Scientist: The target is trans-aconitate 2-methyltransferase: MTADSTPAASFNTADSTSAASFDTGDSTPASYFDDMYRGAADPWHLAERWYERRKYDLTVAALPQERYRRAFEPACSVGELTRRLAARCDTVLACDRVAGAVRTAQQRTSDLPQVTVRQMTVPAQWPEGTFDLIVLSEVLYYLDSATLQSVLDHTVAALEPGGTLATVHWNHPVDEHLCRGSDIAEILAGLPWVRLLADHREDDFVLQIHQRLRADGGRPATPAEQEGLV

The starting design is an 86-residue minibinder: MSEKEKFIEEAKEKVKEAVEEMKEKGEVRAEFSLDLGDIEAFFAVYQNGDNLTLIVGIEGGSVKTLEAENLEELLEKLEEYIESVD

Folding the sequences together gives this model.
């Protein structure tokens, strides 16, 4: 109850639920998230904290393509990362299961016509089409093993060959979390359909960039290769 | 046989093989992909009791989740879905 129910809505935004391979229980209950948003529009102060702004700036900077056609950000919370992604994307689809979070994110991105924010619970509700960027931010450690695997399978299925998967997760133990950023990195290392391009680890969070491989093992060019520097 | 017909036949066979192997190994999930020329697809199949769930993503299409109470029904739904994809 005490300090363990901590802060940063980045740990809460995912209403999408899944667990790391070490999870022995059910996903974090939806009521936990509903209760947090009942009291405030941005209960974790994601827009205010320099820590969160720095993490989001790093996440966007780590993306290996200057421009993306269509990005998907499930569990977008109040839309702070969503707003940053929009500068690099022709379109962004963001979603969250919590209506309060969706309304706040819609307000925060109202001047960005390329952004659509919907109320959706992934993976049970999954958007149509494919994406060349999918961002899983502060969401996977809420999910039990079966749900986590389902989200990753949907992600791989929806990500175009050559597309980018960005993951960024808190790396401290939290009572409501079923695992942490380093556990998620280990799970992702086991995915045969992606390759790791960038691995940024701090004590506080783990940020990774993976690229979707083609079934025949072909990998997308790295940024330097795309520009003919190699 | 058309590229789509070849794809349907191979997809159905791979799903069947995956489900059979899951039963033999006592596993509840399997995944595989198909690459038929310029068309790539990803498949993940799950078993929960007698029920089967198949997640399929076809390049240029949508992600589709198919649910069935047995393998025969699942394969019929898969064929129907692939037929519907342009």
């Amino acid at each position: 109850m005490t300090a363990d129910s901590t802060p940063a809505a980045s740990f809460n935004t995912a209403d999408s639920t899944s667990a790391a391979s070490f999870d022995t229980g059910d996903s974090t209950p939806a009521s936990y998230f509903d209760d947090m948003y009942r009291g405030a529009a941005d209960p974790w102060h994601l827009a205010e904290r320099w820590y969160e702004r720095r993490k989001y700036d790093l996440t966007v900077a780590a993306l290996p393509q200057e421009r993306y056609r269509r990005a998907f950000e499930p569990a977008c919370s109040v839309g702070e990362l969503t707003r940053r992604l929009a500068a690099r994307c022709d379109t962004v689809l963001a979603c969250d299961r919590v209506a309060g979070a969706v309304r706040t994110a819609q307000q925060r991105t109202s001047d960005l016509p390329q952004v659509t924010v919907r109320q959706m619970t992934v993976p049970a509700q999954w958007p149509e089409g494919t994406f060349d960027l999918i961002v899983l931010s502060e969401v996977l450690y809420y999910l039990d093993s079966a749900t986590l695997q389902s989200v990753l399978d949907h992600t791989v299925a929806a990500l175009e060959p050559g597309g980018t998967l960005a993951t960024v997760h808190w790396n401290h133990p939290v009572d409501e979390h079923l695992c942490r950023g380093s556990d998620i990195a280990e799970i992702l290392a086991g995915l045969p359909w992606v390759r790791l391009l960038a691995d940024h680890r701090e004590d506080d969070f783990v940020l990774q960039i993976h690229q979707r491989l083609r079934a025949d093992g072909g990998r997308p060019a790295t940024p330097a290769e795309q520009e003919g520097l190699v | 046989m058309s590229e789509k017909e070849k794809f349907i036949e191979e997809a159905k066979e791979k799903v069947k093989e995956a489900v059979e192997e899951m039963k033999e190994k006592g596993e509840v999930r399997a995944e595989f992909s198909l690459d038929l020329g310029d068309i790539e697809a990803f498949f993940a199949v799950y078993q929960n009791g007698d029920n089967l769930t198949l997640i399929v993503g076809i390049e240029g299409g949508s992600v589709k989740t198919l649910e069935a109470e047995n393998l025969e029904e699942l394969l019929e739904k898969l064929e129907e879905y692939i037929e519907s994809v342009d």

Where does it sit?

Colleague: Its β-sheet lies against the target's helix spanning Q149 to A158, and reaches P161, W193 and the stretch from R212 to D216. All structures and outcomes here are model predictions, not experimental results.

Scientist: In the binder's first strand, E31 hydrogen-bonds to the target's W193 and rests against it, near D153. Is E31→S predicted to help or harm binding?

Colleague: It helps, and becomes the parent sequence. Serine keeps both interactions with W193, though the binder's E59 loses its salt bridge to the target's R214. The gain probably comes from removing a negative charge beside D153.

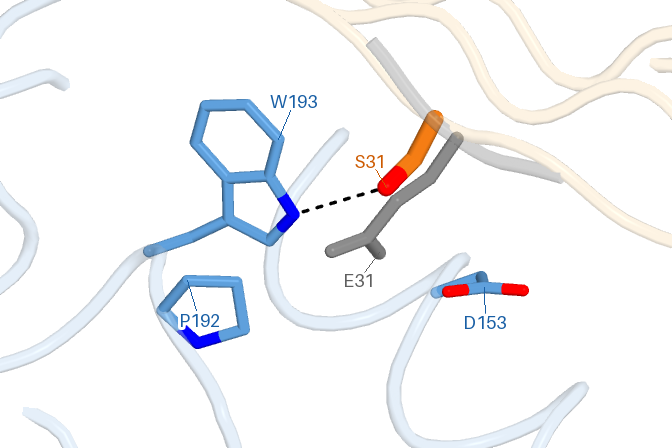
E31→S beside D153, P192 and W193, with the old side chain gray, the new one orange and target residues blue. Here and below, any dashes link polar atoms that lie close in one sampled model; the text goes by what most predictions agree on, which may be fewer bonds.

Scientist: Consider D35→E + E40→D + S62→Y. D35 grazes the target's A215, E40 pairs with its R212 and R214, and S62 contacts its E128 and G129. Is this a predicted downgrade?

Colleague: No, an upgrade, and the new parent sequence. D40 keeps the R212 salt bridge and a hydrogen bond to A215's backbone, and adds contact with P161. The binder's E59 and the backbone of its D38 now engage R214. E35 sits near the like-charged D216 and Y62 only brushes T130, so the shorter acid at 40 is a plausible but unisolated cause.

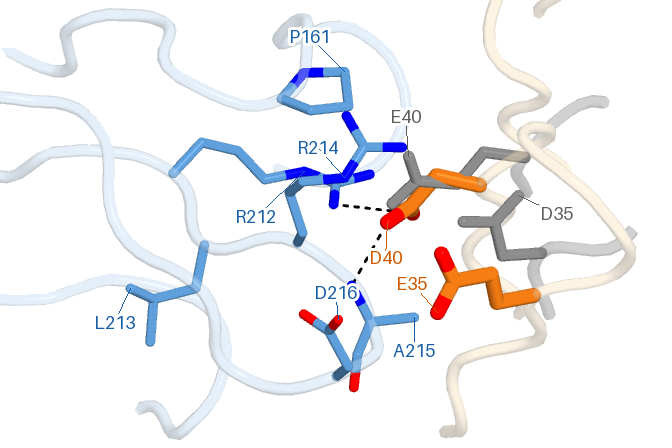
E40→D and D35→E near the target's P161 and R212 to D216.

Scientist: E35 neighbours the target's D216, while D40 and E59 pair with its R212 and R214. How does E35→T + D40→S + E59→K affect the predicted favourability of binding?

Colleague: It drops sharply, and no reliable binding arrangement emerges. Removing both arginines' acidic partners and putting a positive lysine near R214 likely costs too much.

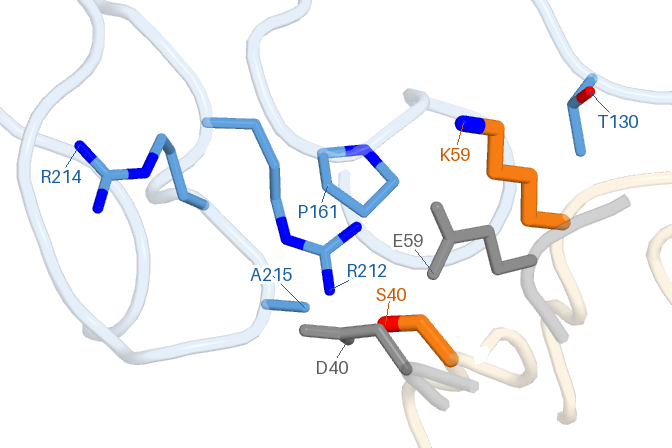
D40→S and E59→K with the target's P161, R212 and R214.

Scientist: D40 pairs with the target's R212, and Y46 hydrogen-bonds to its D153. Does D40→W + Y46→R help or harm?

Colleague: It harms predicted binding badly. The binder shifts, W40 lies against the target's T130, E160 and P161, and R46 forms no salt bridge with D153. S31 also loses its hydrogen bond to W193. The added bulk apparently cannot replace these polar links.

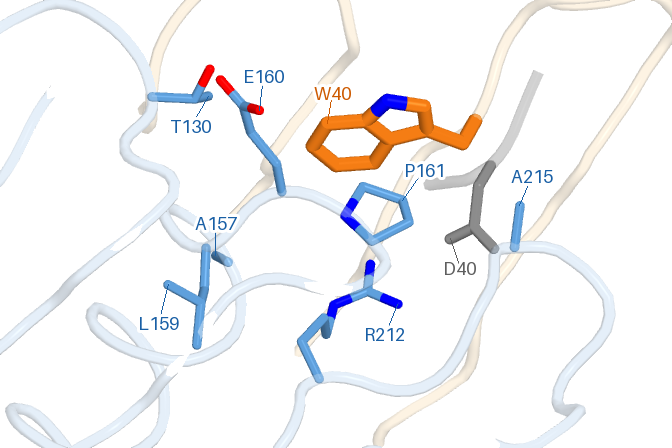
D40→W among the target's T130, E160, P161 and R212.

Scientist: Take S31→V + I55→L + G61→N. S31 bonds to the target's W193, I55 leans on H154, and G61 skims G129 and T130. Should we expect a downgrade?

Colleague: Yes, a large one, with no dependable placement of the binder. Valine lacks serine's hydroxyl, and asparagine may crowd the space glycine leaves, but any of the three could be responsible.

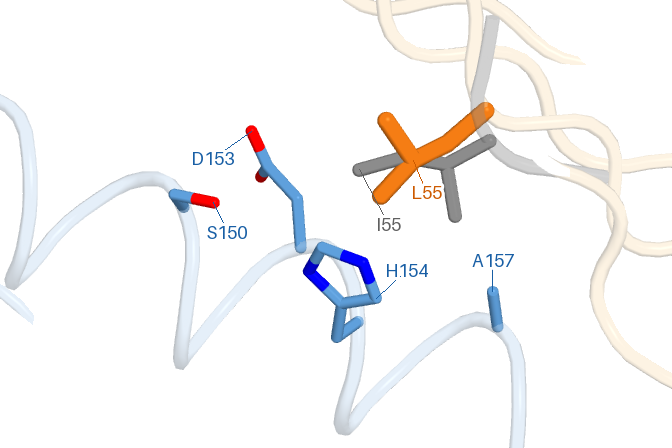
I55→L beside the target's D153, H154 and A157.

Scientist: R29 touches the target's Q149 and forms a salt bridge with D153, S31 holds W193, and D40 holds R212. What does R29→H + S31→E + D40→E do to computed favourability?

Colleague: It falls steeply, leaving the binder's position uncertain. The starting design has both glutamates, but with R29 present. Restoring an acid near D153 while removing the arginine may leave the repulsion uncompensated.

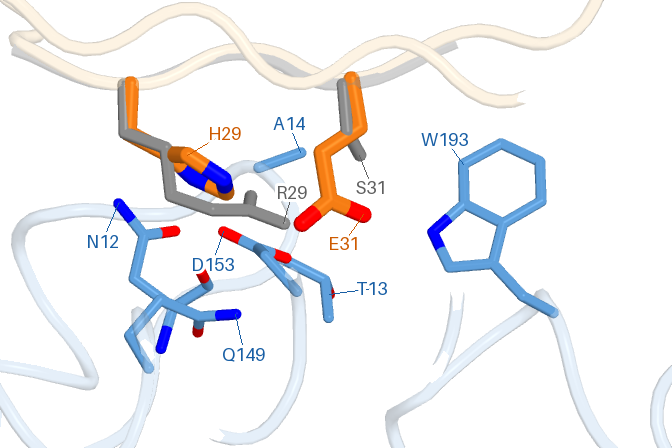
R29→H and S31→E, overlaid on the earlier design's pose, near the target's Q149, D153 and W193.

Scientist: And R29→Y + F32→I + S33→A? R29 pairs with the target's D153, F32 grazes W193, and S33 touches W193 and A215. Help or harm?

Colleague: Severe harm is predicted. Y29 hydrogen-bonds to Q149 and D153, and the other two positions keep their contacts. Neutral hydrogen bonds may be a poor substitute for the salt bridge, though changing F32 could also disturb the binder's fold.

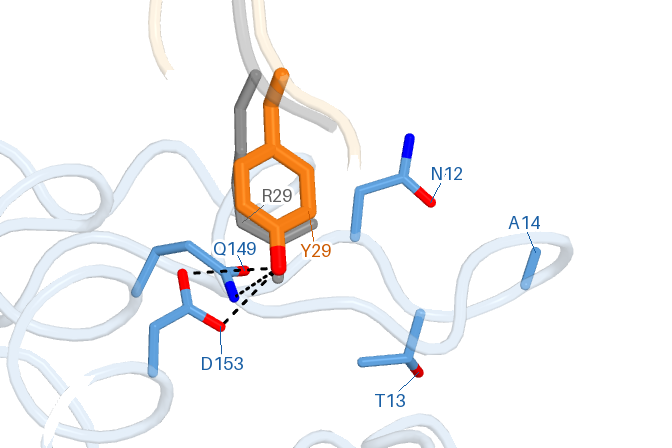
R29→Y facing the target's Q149 and D153.

Scientist: S31, D40 and Y46 bond to the target's W193, R212 and D153, respectively. Is S31→Y + D40→E + Y46→K a step down from the parent sequence?

Colleague: Yes, a long step down in the predictions, without a trustworthy bound structure. Tyrosine may be too bulky beside W193, and lysine may not reproduce Y46's hydrogen bond, but their effects cannot be separated from that of D40→E.

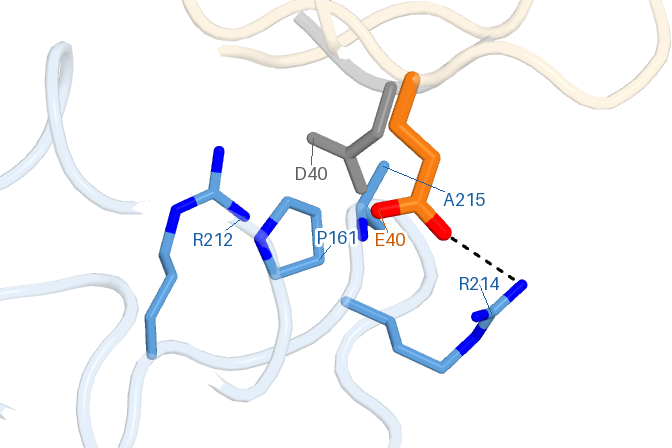
D40→E near the target's P161, R212, R214 and A215.

Scientist: E59, in a binder loop, rests on the target's P161 and pairs with R214. How does modelled favourability respond to E59→P?

Colleague: It goes far down. Proline still touches P161, but the salt bridge disappears, the binder moves, and D38's backbone lets go of R214. Since the E31→S variant improves without that salt bridge, proline's rigid backbone may matter alongside the lost charge.

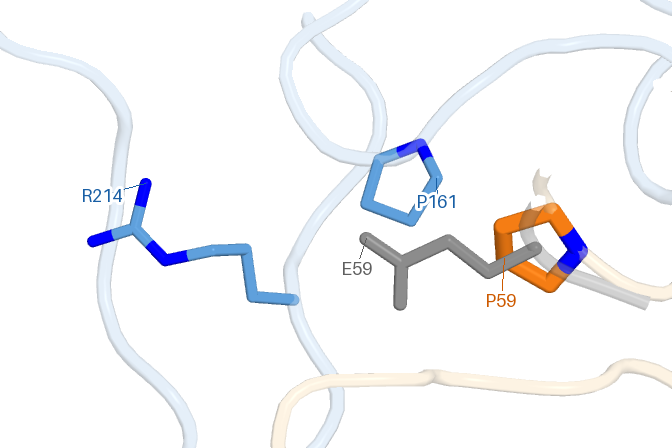
E59→P beside the target's P161 and R214.

Scientist: S33 touches the target's W193 and A215, and E35 lies close to its D216. Is S33→M + E35→L expected to help or harm?

Colleague: It helps, and this variant becomes the parent sequence. In a shifted pose, M33 reaches R212 as well as W193 and A215, while L35 settles against D216. More nonpolar contact and less charge repulsion could both contribute.

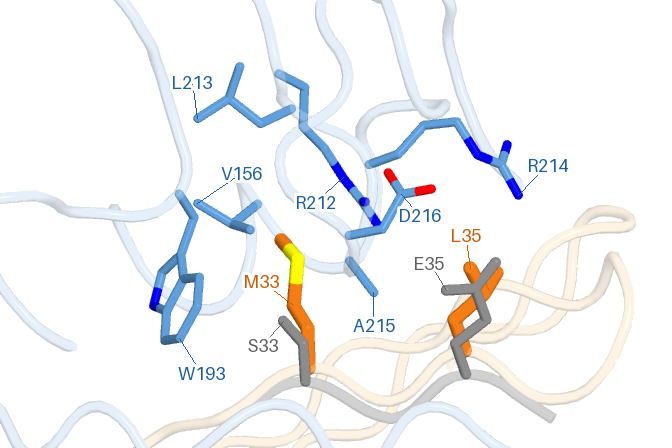
S33→M and E35→L against the target's W193, R212, A215 and D216.

Scientist: The binder's E10, in its first helix, and E27, in a loop, have no lasting target contacts. Is E10→K + E27→K a predicted downgrade?

Colleague: No, essentially a lateral move, so the parent sequence stays. The pose shifts and D38's backbone bond to the target's R214 goes, but neither lysine finds a steady partner, which probably explains why reversing these charges matters so little.

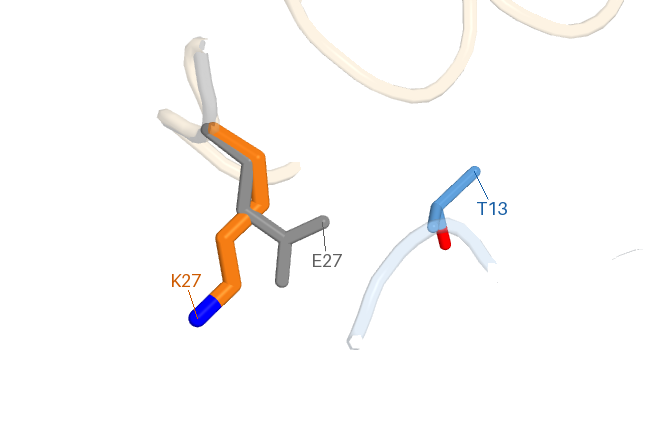
E27→K near the target's T13, with the old binder overlaid on the new pose.

Scientist: E27 has no steady partner, D38's backbone bonds to the target's R214, and Y46 bonds to D153 and Q149's backbone. How does E27→N + D38→W + Y46→S affect favourability?

Colleague: It is predicted to go down. N27 touches the target's A14, but W38 only brushes R214 and S46 loses hold of the helix. The binder moves, and its T65 releases the target's H154. Serine is probably too short to do tyrosine's job, though it is not tested alone.

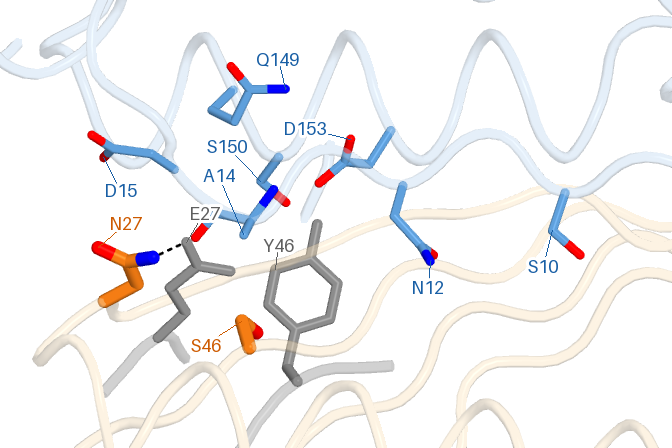
Y46→S and E27→N near the target's A14, Q149 and D153.

Scientist: G61, in the binder's fourth strand, lightly touches the target's G129 and T130. Does G61→A help or harm?

Colleague: It harms predicted binding. Alanine grazes only T130, and the binder shifts, bringing its Y62 against the target's E128. The contacts don't explain the loss well; this spot may need glycine's small size or backbone freedom.

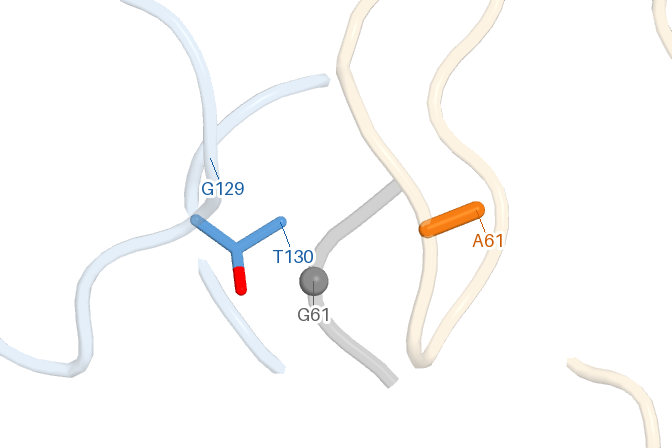
G61→A next to the target's G129 and T130.

Scientist: In the parent sequence, A30 makes no steady contact, M33 touches the target's W193, R212 and A215, and D40 pairs with R212. Would A30→T + M33→S + D40→E be a downgrade?

Colleague: Yes, by the predictions. T30 gains no partner and S33 touches only W193. E40 keeps the salt bridge, but in the shifted pose neither it nor E59 rests on the target's P161. Reduced packing is the likely cost.

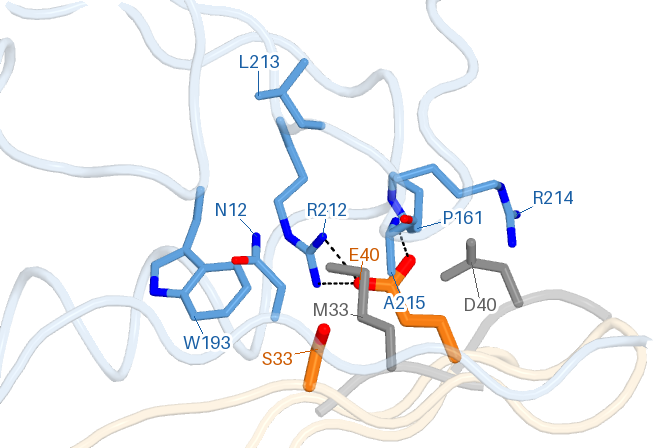
D40→E and M33→S near the target's P161, W193, R212 and A215.

Scientist: V28, in a binder loop, has no persistent target contact. What does V28→N do to predicted favourability?

Colleague: It is about unchanged, and the mutation is not kept. Asparagine makes no steady contact either. D38's backbone bond to the target's R214 is lost again, suggesting that it is dispensable.

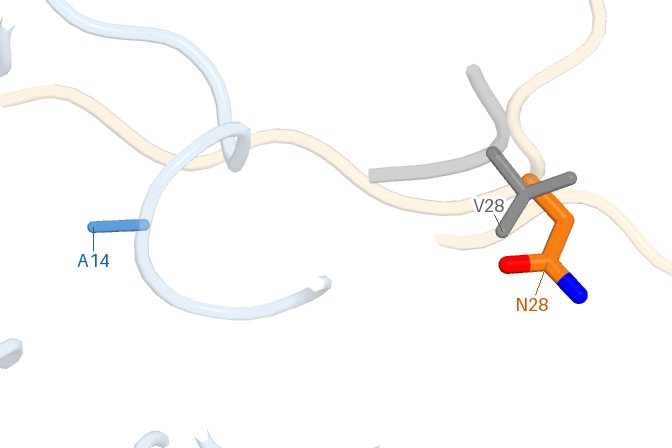
V28→N near the target's A14.

Scientist: Which design comes out best overall?

Colleague: The one carrying E31→S + S33→M + D35→L + E40→D + S62→Y. It has a confidently modelled interface and is predicted to bind far better than the starting design.

Its sequence is: MSEKEKFIEEAKEKVKEAVEEMKEKGEVRASFMLLLGDIDAFFAVYQNGDNLTLIVGIEGGYVKTLEAENLEELLEKLEEYIESVD

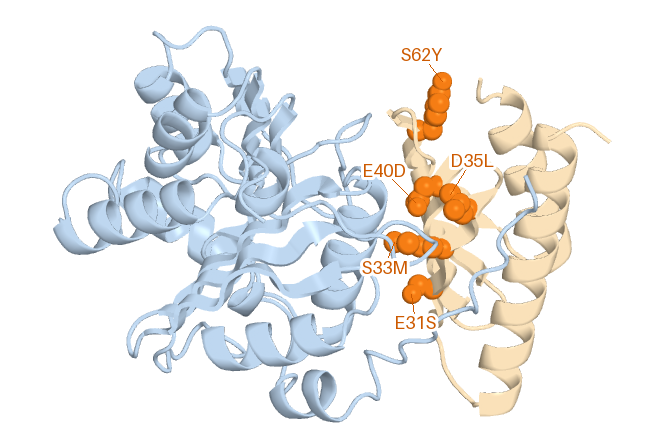
The final complex, with the target pale blue, the binder pale orange and side chains that differ from the start as orange spheres.

Scientist: So what does this target want from a binder?

Colleague: The predictions favor a sheet with matching charges on either side of a nonpolar centre. The binder's R29 and Y46 engage the target's D153, while its D40 and E59 pair with R212 and R214. Between them, F42 lies on the target's D153, V156, A157 and W193. The binder's A44, I55, V63 and T65 also line the helix, though of these central residues only I55 is ever varied.

Beside the target's W193, the favored design has a small hydroxyl at binder position 31 and a long nonpolar side chain at 33, with leucine at 35 against D216. The predictions argue against acids facing D153 or D216, proline at 59 and replacing glycine at 61. Variants that give up R29, D40 or Y46 also fare worse, although always with other mutations alongside.